# Shaping a minibinder for the UPF0311 protein RHA1_ro10221

The target is the bacterial UPF0311 protein RHA1_ro10221.

Target sequence: MKLIPEFSYTAELAEPQVVGPGPYGVRQVLPVTGGTVKGDRLSGTAAIGGGDWLLAGDDGFGRLDVRAQFNTDDGAVIYMSYQGLVEVTEAAASALTGGDSSTNFGDHYFVTTPRLECGDARYGWVNQTIFVGQGRITPGPVIEFQVFRVALQ

Starting binder, 79 residues: HIVDEFKERIRRIVRRGLDDDFASDLEDLADEVERRLKEMEADGDGSPSSKRRKPWLAWLLWLARAMLRHYLRRQARQQ

Backbone model:
């Protein structure tokens, strides 16, 4: 199997709605307020209404649970959902609290499993594709993912 | 302002680096955040702004403990 780059995605997030500690960990909800998608075969902007129902675990990892949609530049709507796992290092924690620290791809475990759906024939190929993503955190904070399709060979 | 103060304290600890005081400074921060949370819980149903601060302090407590756990895990791997 081979990972082939398809697009990058940035998410702009509203201030967290912090549910707080429960039986499964510390829950918060991060609404999506914007973002961009850039790739050779698709590009567009994040629509409002998506979010991340993040679960912070006792093991020092965050568990992402995201639903979002993109408006493509040529007028289609692509739905995206994913789960993920993020290792909270000191650099990641600093960035998440408004500091100048950043992470890069591969600096810490930050991996996602996106699924995409679209009813527009121009984007039908996303319906038959498994995706994997890796993330980084830059000041702002801004969350960026590089998304790959899984190819057989 | 208390949430902002704890955020800044996290940033300062990270900016200084992984020195001999890193773990103890995080433990002190986590203890203080937890103390403030317990004080707010004992106060009961305070103002709306107090109710918004409690979840944020719980999040910051988690961040401090996550950083410490990551640091200690890294130290154990060097064994």
């Amino acid at each position: 199997m081979k990972l082939i780059p398809e697009f990058s995605y940035t998410a702009e997030l509203a201030e967290p709605q912090v549910v707080g500690p429960g039986p499964y960990g510390v829950r918060q909800v991060l609404p999506v307020t914007g973002g961009t998608v850039k790739g050779d075969r698709l590009s567009g902007t994040a629509a409002i209404g998506g979010g991340d129902w993040l679960l912070a675990g006792d093991d020092g990892f965050g568990r992402l649970d995201v639903r979002a949609q993109f408006n493509t530049d040529d007028g289609a709507v692509i739905y995206m959902s994913y789960q993920g796992l993020v290792e909270v290092t000191e650099a990641a924690a600093s960035a998440l609290t408004g500091g100048d620290s950043s992470t890069n791809f591969g600096d810490h475990y930050f991996v996602t499993t996106p699924r995409l759906e679209c009813g527009d024939a121009r984007y039908g190929w996303v319906n038959q594709t498994i995706f994997v993503g890796q993330g980084r955190i830059t000041p702002g904070p801004v969350i960026e993912f590089q998304v790959f399709r899984v190819a057989l060979q | 302002h208390i949430v902002d103060e704890f955020k800044e304290r996290i940033r300062r600890i990270v900016r200084r680096g992984l020195d001999d005081d890193f773990a103890s400074d995080l433990e002190d921060l986590a203890d203080e955040v937890e103390r403030r949370l317990k004080e707010m819980e004992a106060d009961g149903d305070g103002s709306p702004s107090s109710k918004r601060r409690k979840p944020w302090l719980a999040w910051l407590l988690w961040l401090a403990r996550a950083m410490l756990r990551h640091y200690l895990r890294r130290q154990a791997r060097q064994q």

Nothing here comes from an assay: every structure and every effect on binding is a model's prediction.

## The binder's first and third helices

Round 1 swaps Ala58 to Val in helix 3, which yields a binder predicted to be about equivalent to the start. The starting design has no reliable placement on the target. Val58 does touch the target's Val18, but this hydrophobic pairing brings no clear gain, so the start remains the running best.

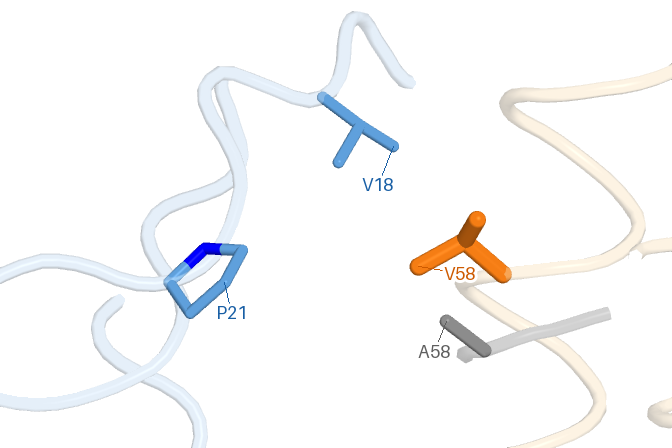
Ala58 to Val near target Val18 and Pro21, with the old side chain gray, the new one orange and target residues blue. Dashes in these pictures mark polar contacts in a single prediction; the text counts only contacts that most of the models share.

Round 2 tries Lys7 to Met in helix 1, and in simulations the variant is predicted to bind less favorably than the running best. The swap removes a positive charge, but neither version docks convincingly, so contacts cannot explain the decline.

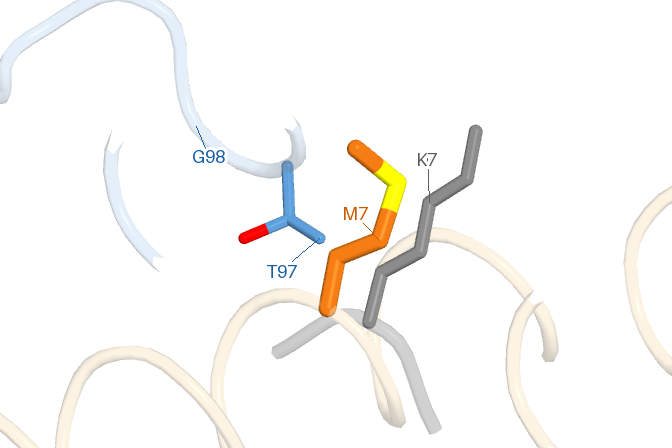
Lys7 to Met, with target Thr97 and Gly98.

Round 3 changes Leu63 to Lys in helix 3, and predicted binding is diminished. The pose stays uncertain. A charge may be unwelcome on a helix face that needs to be buried.

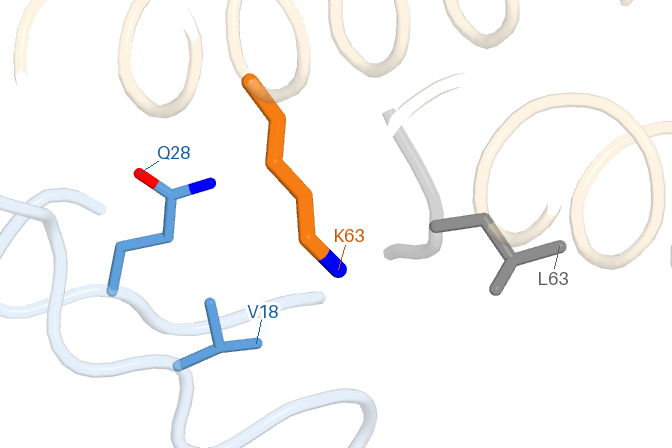
Leu63 to Lys near target Val18 and Gln28, with the old binder laid onto the new pose.

Round 4 assesses Met67 to Ile, also in helix 3, and the variant is predicted to bind less strongly than the running best. Isoleucine branches close to the backbone and suits helices less well, though no dependable pose supports that explanation.

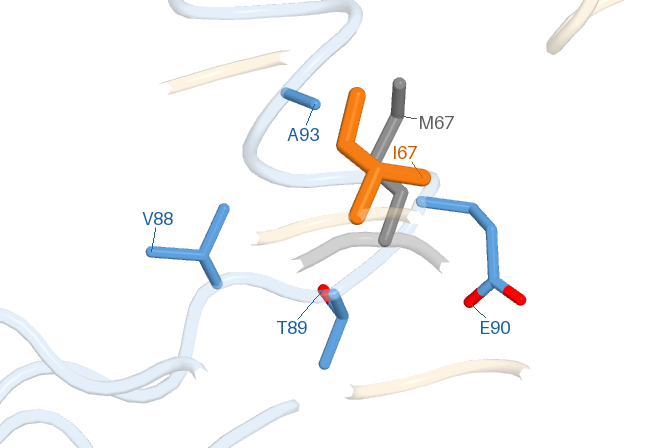
Met67 to Ile, with target Val88, Thr89, Glu90 and Ala93.

Round 5 pairs Lys7 to Arg with Leu18 to Phe, in the loop after helix 1. With both in place, modelled binding is weaker than for the running best. One keeps a charge and the other adds a ring, yet the binder still finds no settled position.

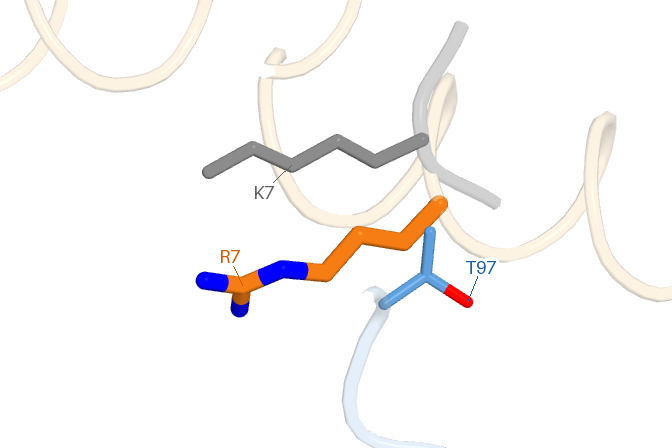
Lys7 to Arg, with target Thr97.

Round 6 combines Arg11 to Phe in helix 1 with Trp62 to Arg in helix 3, and our model suggests this hinders recognition of the target. A charge and an aromatic ring effectively trade helices, with no trustworthy contacts to show which matters.

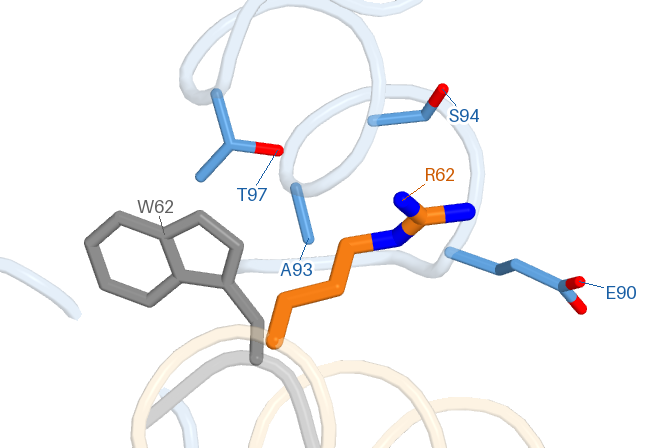
Trp62 to Arg near target Glu90, Ala93, Ser94 and Thr97, with the old binder laid onto the new pose.

## Around the target's Glu90 and Thr97

Round 7 swaps Leu18 to Trp and, in helix 3, His70 to Ser, yielding a binder predicted to be tighter. A credible pose now appears. Trp18 lies against the target's Glu90 and hydrogen-bonds to it, which leucine's side chain cannot do, while Ser70 hydrogen-bonds to the target's Glu87. Both offer donors to acidic residues, and the credit cannot be divided. The pair is carried forward as the running best.

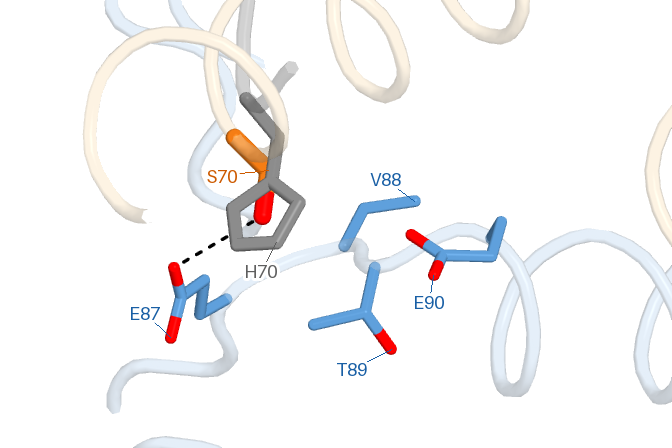
His70 to Ser, with target Glu87, Val88, Thr89 and Glu90.

Round 8 tries Lys7 to Leu, and in simulations the variant is predicted to bind far less favorably than the running best. Lys7 rests against the target's Thr97, and with leucine the whole pose becomes uncertain. Given the earlier methionine and arginine variants, lysine's particular mix of reach and charge may matter.

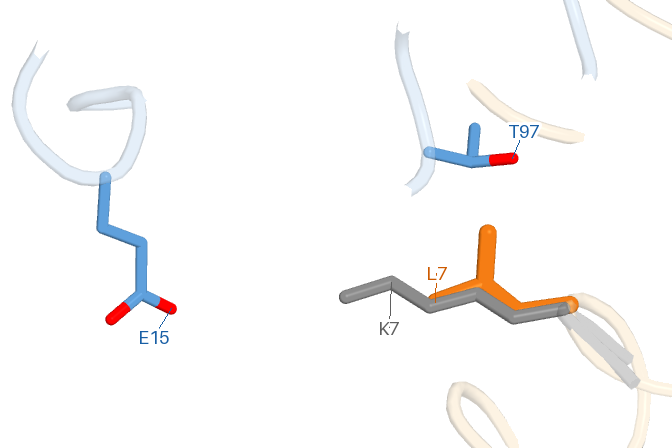
Lys7 to Leu, with target Glu15 and Thr97.

Round 9 makes Trp18 to Thr and Ala58 to Gly, and predicted binding is diminished. Threonine is probably too short to replace tryptophan at the target's Glu90. Glycine removes the methyl group touching the target's Pro21 and may loosen the helix. Either could explain why the docking turns unreliable.

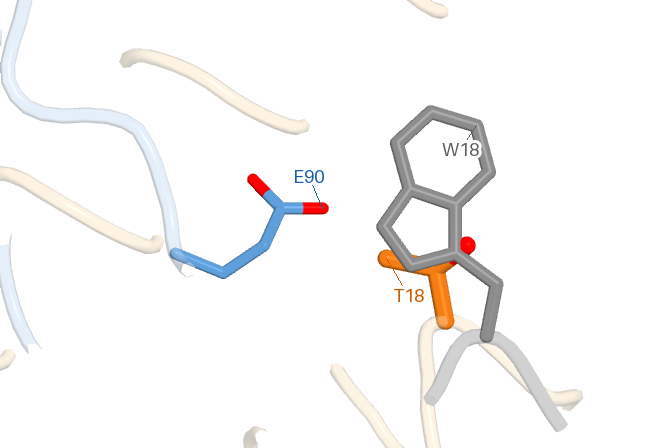
Trp18 to Thr, with target Glu90.

## The contact face of helix 3

Round 10 assesses Trp59 to Phe, and the variant is predicted to bind more strongly than the running best. The tryptophan meets the target's Val26 and Gln28, whereas the smaller ring sits against Pro16, a good nonpolar partner for an aromatic face.

The binder seems to reseat itself. Its Ile10 touches the target's Thr97, its Arg11 hydrogen-bonds there, and its Arg52 reaches the target's Glu15. In exchange, binder Phe22 leaves target Glu90, and binder Pro55 and Trp56 leave target Val18. Phe59 joins the running best.

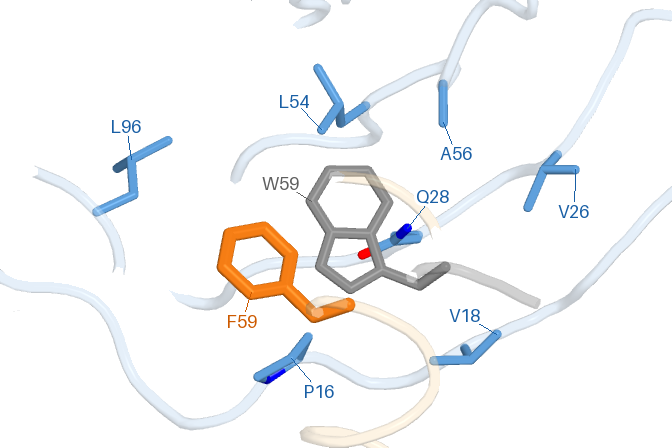
Trp59 to Phe, with target residues including Pro16, Val18, Val26 and Gln28.

Round 11 changes Trp56 to Gln, and with it in place modelled binding is weaker than for the running best. Tryptophan covers the target's Glu15 and Pro16, while glutamine only grazes Glu15. Binder Arg11, Arg52 and Pro55 also lose contacts, suggesting that the broad ring steadies the wider arrangement.

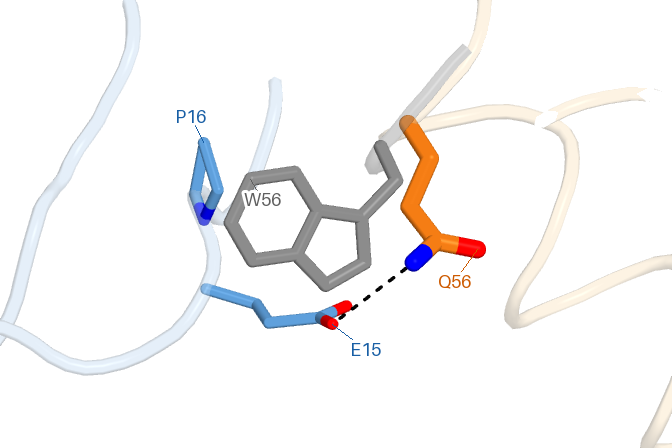
Trp56 to Gln, with target Glu15 and Pro16.

Round 12 combines Arg11 to Val with Trp62 to His, which our model suggests greatly hinders recognition. Arg11 hydrogen-bonds to the target's Thr97, including its backbone. Trp62 nestles among the target's Leu54, Ala56, Gly62 and Val88 and hydrogen-bonds to the backbone of Gly57. Valine has no side-chain donor and histidine offers less nonpolar surface, so either could cause the loss of a stable pose.

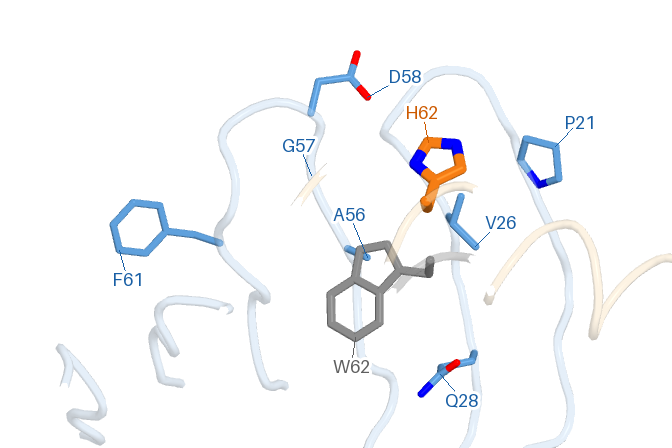
Trp62 to His, with target residues including Gln28, Ala56, Gly57 and Phe61.

Round 13 swaps Trp18 to Phe and Leu63 to Phe, yielding a binder predicted to be much looser, with no clear placement. Phe18 lacks the ring NH that can bond to the target's Glu90. Phe63 may crowd the spot where leucine meets the target's Ala93 and Leu96. The two effects cannot be separated.

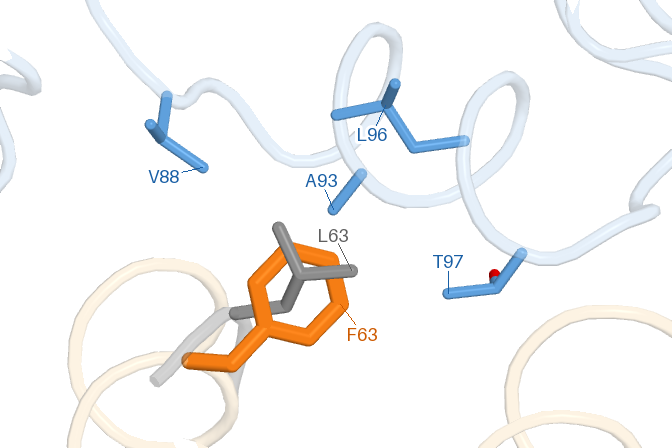
Leu63 to Phe, with target Val88, Ala93, Leu96 and Thr97.

Round 14 revisits Met67 to Ile, and in simulations the variant is predicted to bind far less favorably than the running best. Both side chains touch the target's Glu90 and Ala93, so local contacts explain little. Elsewhere, the round 10 gains at target Thr97 and Glu15 vanish. Binder Phe22 returns to target Glu90, Pro55 returns to target Val18, and Phe59 meets target Gln28. The stiffer side chain may push the binder back toward its earlier seating.

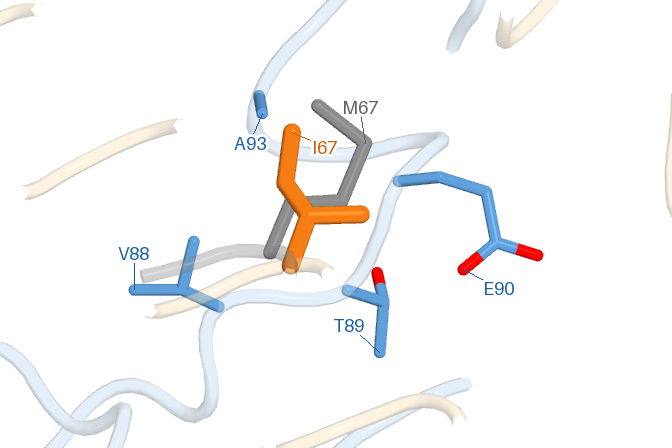
Met67 to Ile, with target Val88, Thr89, Glu90 and Ala93.

## Helix 3 and the loop at binder position 18

Round 15 changes Pro55 to Asn, and predicted binding is greatly enhanced. Proline touches only the target's Pro16. Asparagine lies along Pro16, Gln17 and Val18 and hydrogen-bonds to the backbone of Val18. Its amide suits an exposed stretch of strand, and removing proline may also ease the helix. Asn55 enters the running best.

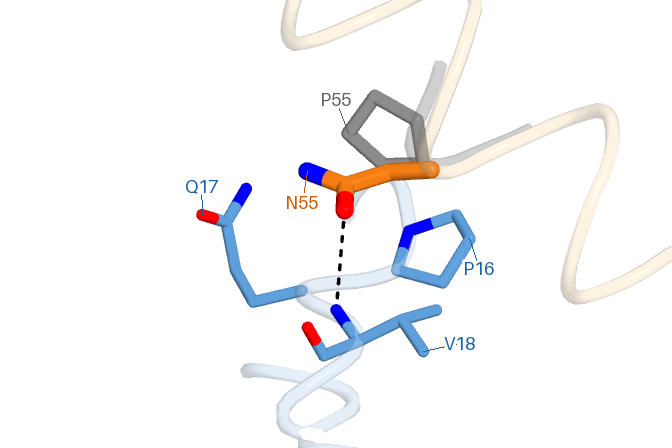
Pro55 to Asn, with target Pro16, Gln17 and Val18.

Round 16 assesses Trp18 to Arg with Trp62 to Phe, and the variant is predicted to bind less strongly than the running best. Arg18 forms a salt bridge with the target's Glu90. Phe62 keeps the target's Ala56 and Val88 but loses Leu54, Gly62 and the hydrogen bond to Gly57. Further along, binder Ser70 loses its bonds to the backbone of target Gly60 and Val88, and binder Arg74 leaves target Thr89.

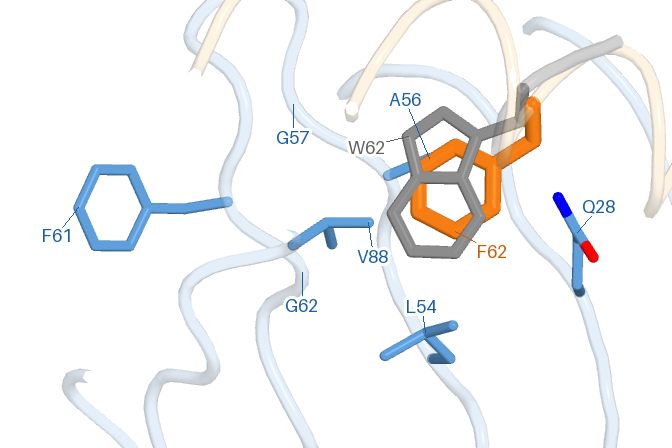
Trp62 to Phe, with target residues including Leu54, Ala56, Gly57, Gly62 and Val88.

Round 17 pairs Trp18 to Arg with Ser50 to Val in helix 3. With these in place, modelled binding is about the same as for the running best, which stays unchanged. Neither residue at position 50 holds a lasting target contact. Arg18 again pairs with the target's Glu90, while binder Arg74 leaves target Thr89 and Glu90 for a salt bridge with Glu87. Arginine therefore looks acceptable at 18, which points to Phe62 as the likely cost in round 16.

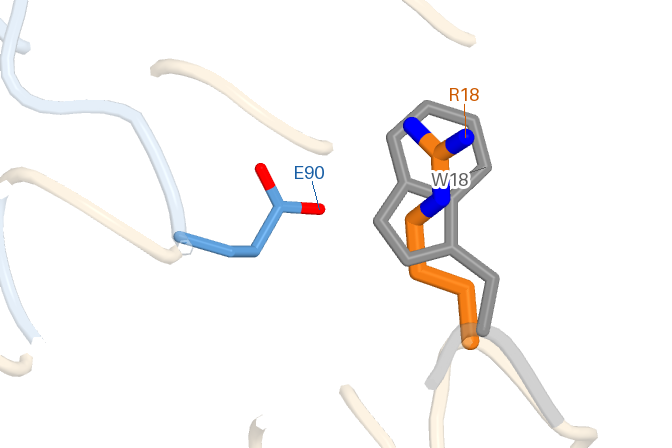
Trp18 to Arg, with target Glu90.

Round 18 combines Trp56 to Phe with Phe59 to Tyr, and our model suggests this severely hinders recognition. Both original rings lean on the target's Pro16, with Trp56 also covering Glu15, and the variant has no dependable pose. Shrinking one ring or adding a hydroxyl to the other could upset that fit.

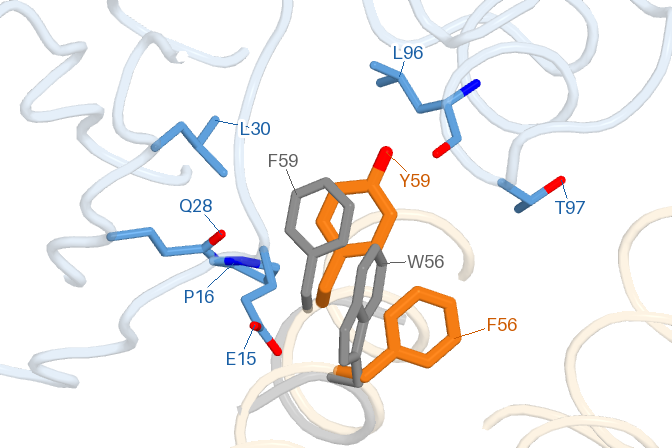
Phe59 to Tyr and Trp56 to Phe near target Glu15, Pro16 and Gln28, with the variant laid onto the earlier design's pose.

## The whole interface

The best design overall comes from round 15 and carries Leu18 to Trp, Pro55 to Asn, Trp59 to Phe and His70 to Ser. It is predicted to bind far better than the start, with a confidently modelled interface.

Final sequence: HIVDEFKERIRRIVRRGWDDDFASDLEDLADEVERRLKEMEADGDGSPSSKRRKNWLAFLLWLARAMLRSYLRRQARQQ

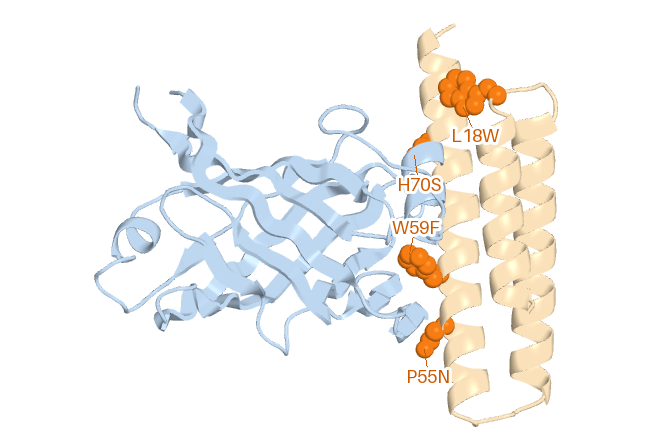
The final complex, with the target pale blue, the binder pale orange and side chains that differ from the start as orange spheres.

The predictions favor a binder whose third helix carries most of the interface. Along the target's Glu15 to Val18, they favor a backbone-bonding amide at binder position 55, a broad tryptophan at 56 and the smaller phenylalanine at 59. Binder position 62 appears to need tryptophan, which both covers the nonpolar patch around target Leu54, Ala56 and Val88 and bonds to Gly57. Leu63 and flexible Met67 suit the neighboring target helix.

Around the target's acidic Glu87 and Glu90, the favored side chains are hydrogen-bond donors or positive charges: tryptophan or arginine at binder position 18, plus Arg73 and Arg74. The binder's small Ser70 bonds to the target backbone nearby, and its Lys7 and Arg11 engage target Thr97.

The predictions argue against hydrophobic replacements for binder Lys7, proline at 55, glutamine at 56, lysine at 63 and isoleucine at 67. Smaller rings at 62 and short or donor-free side chains at 18 also look unfavorable, though they appear only in paired swaps.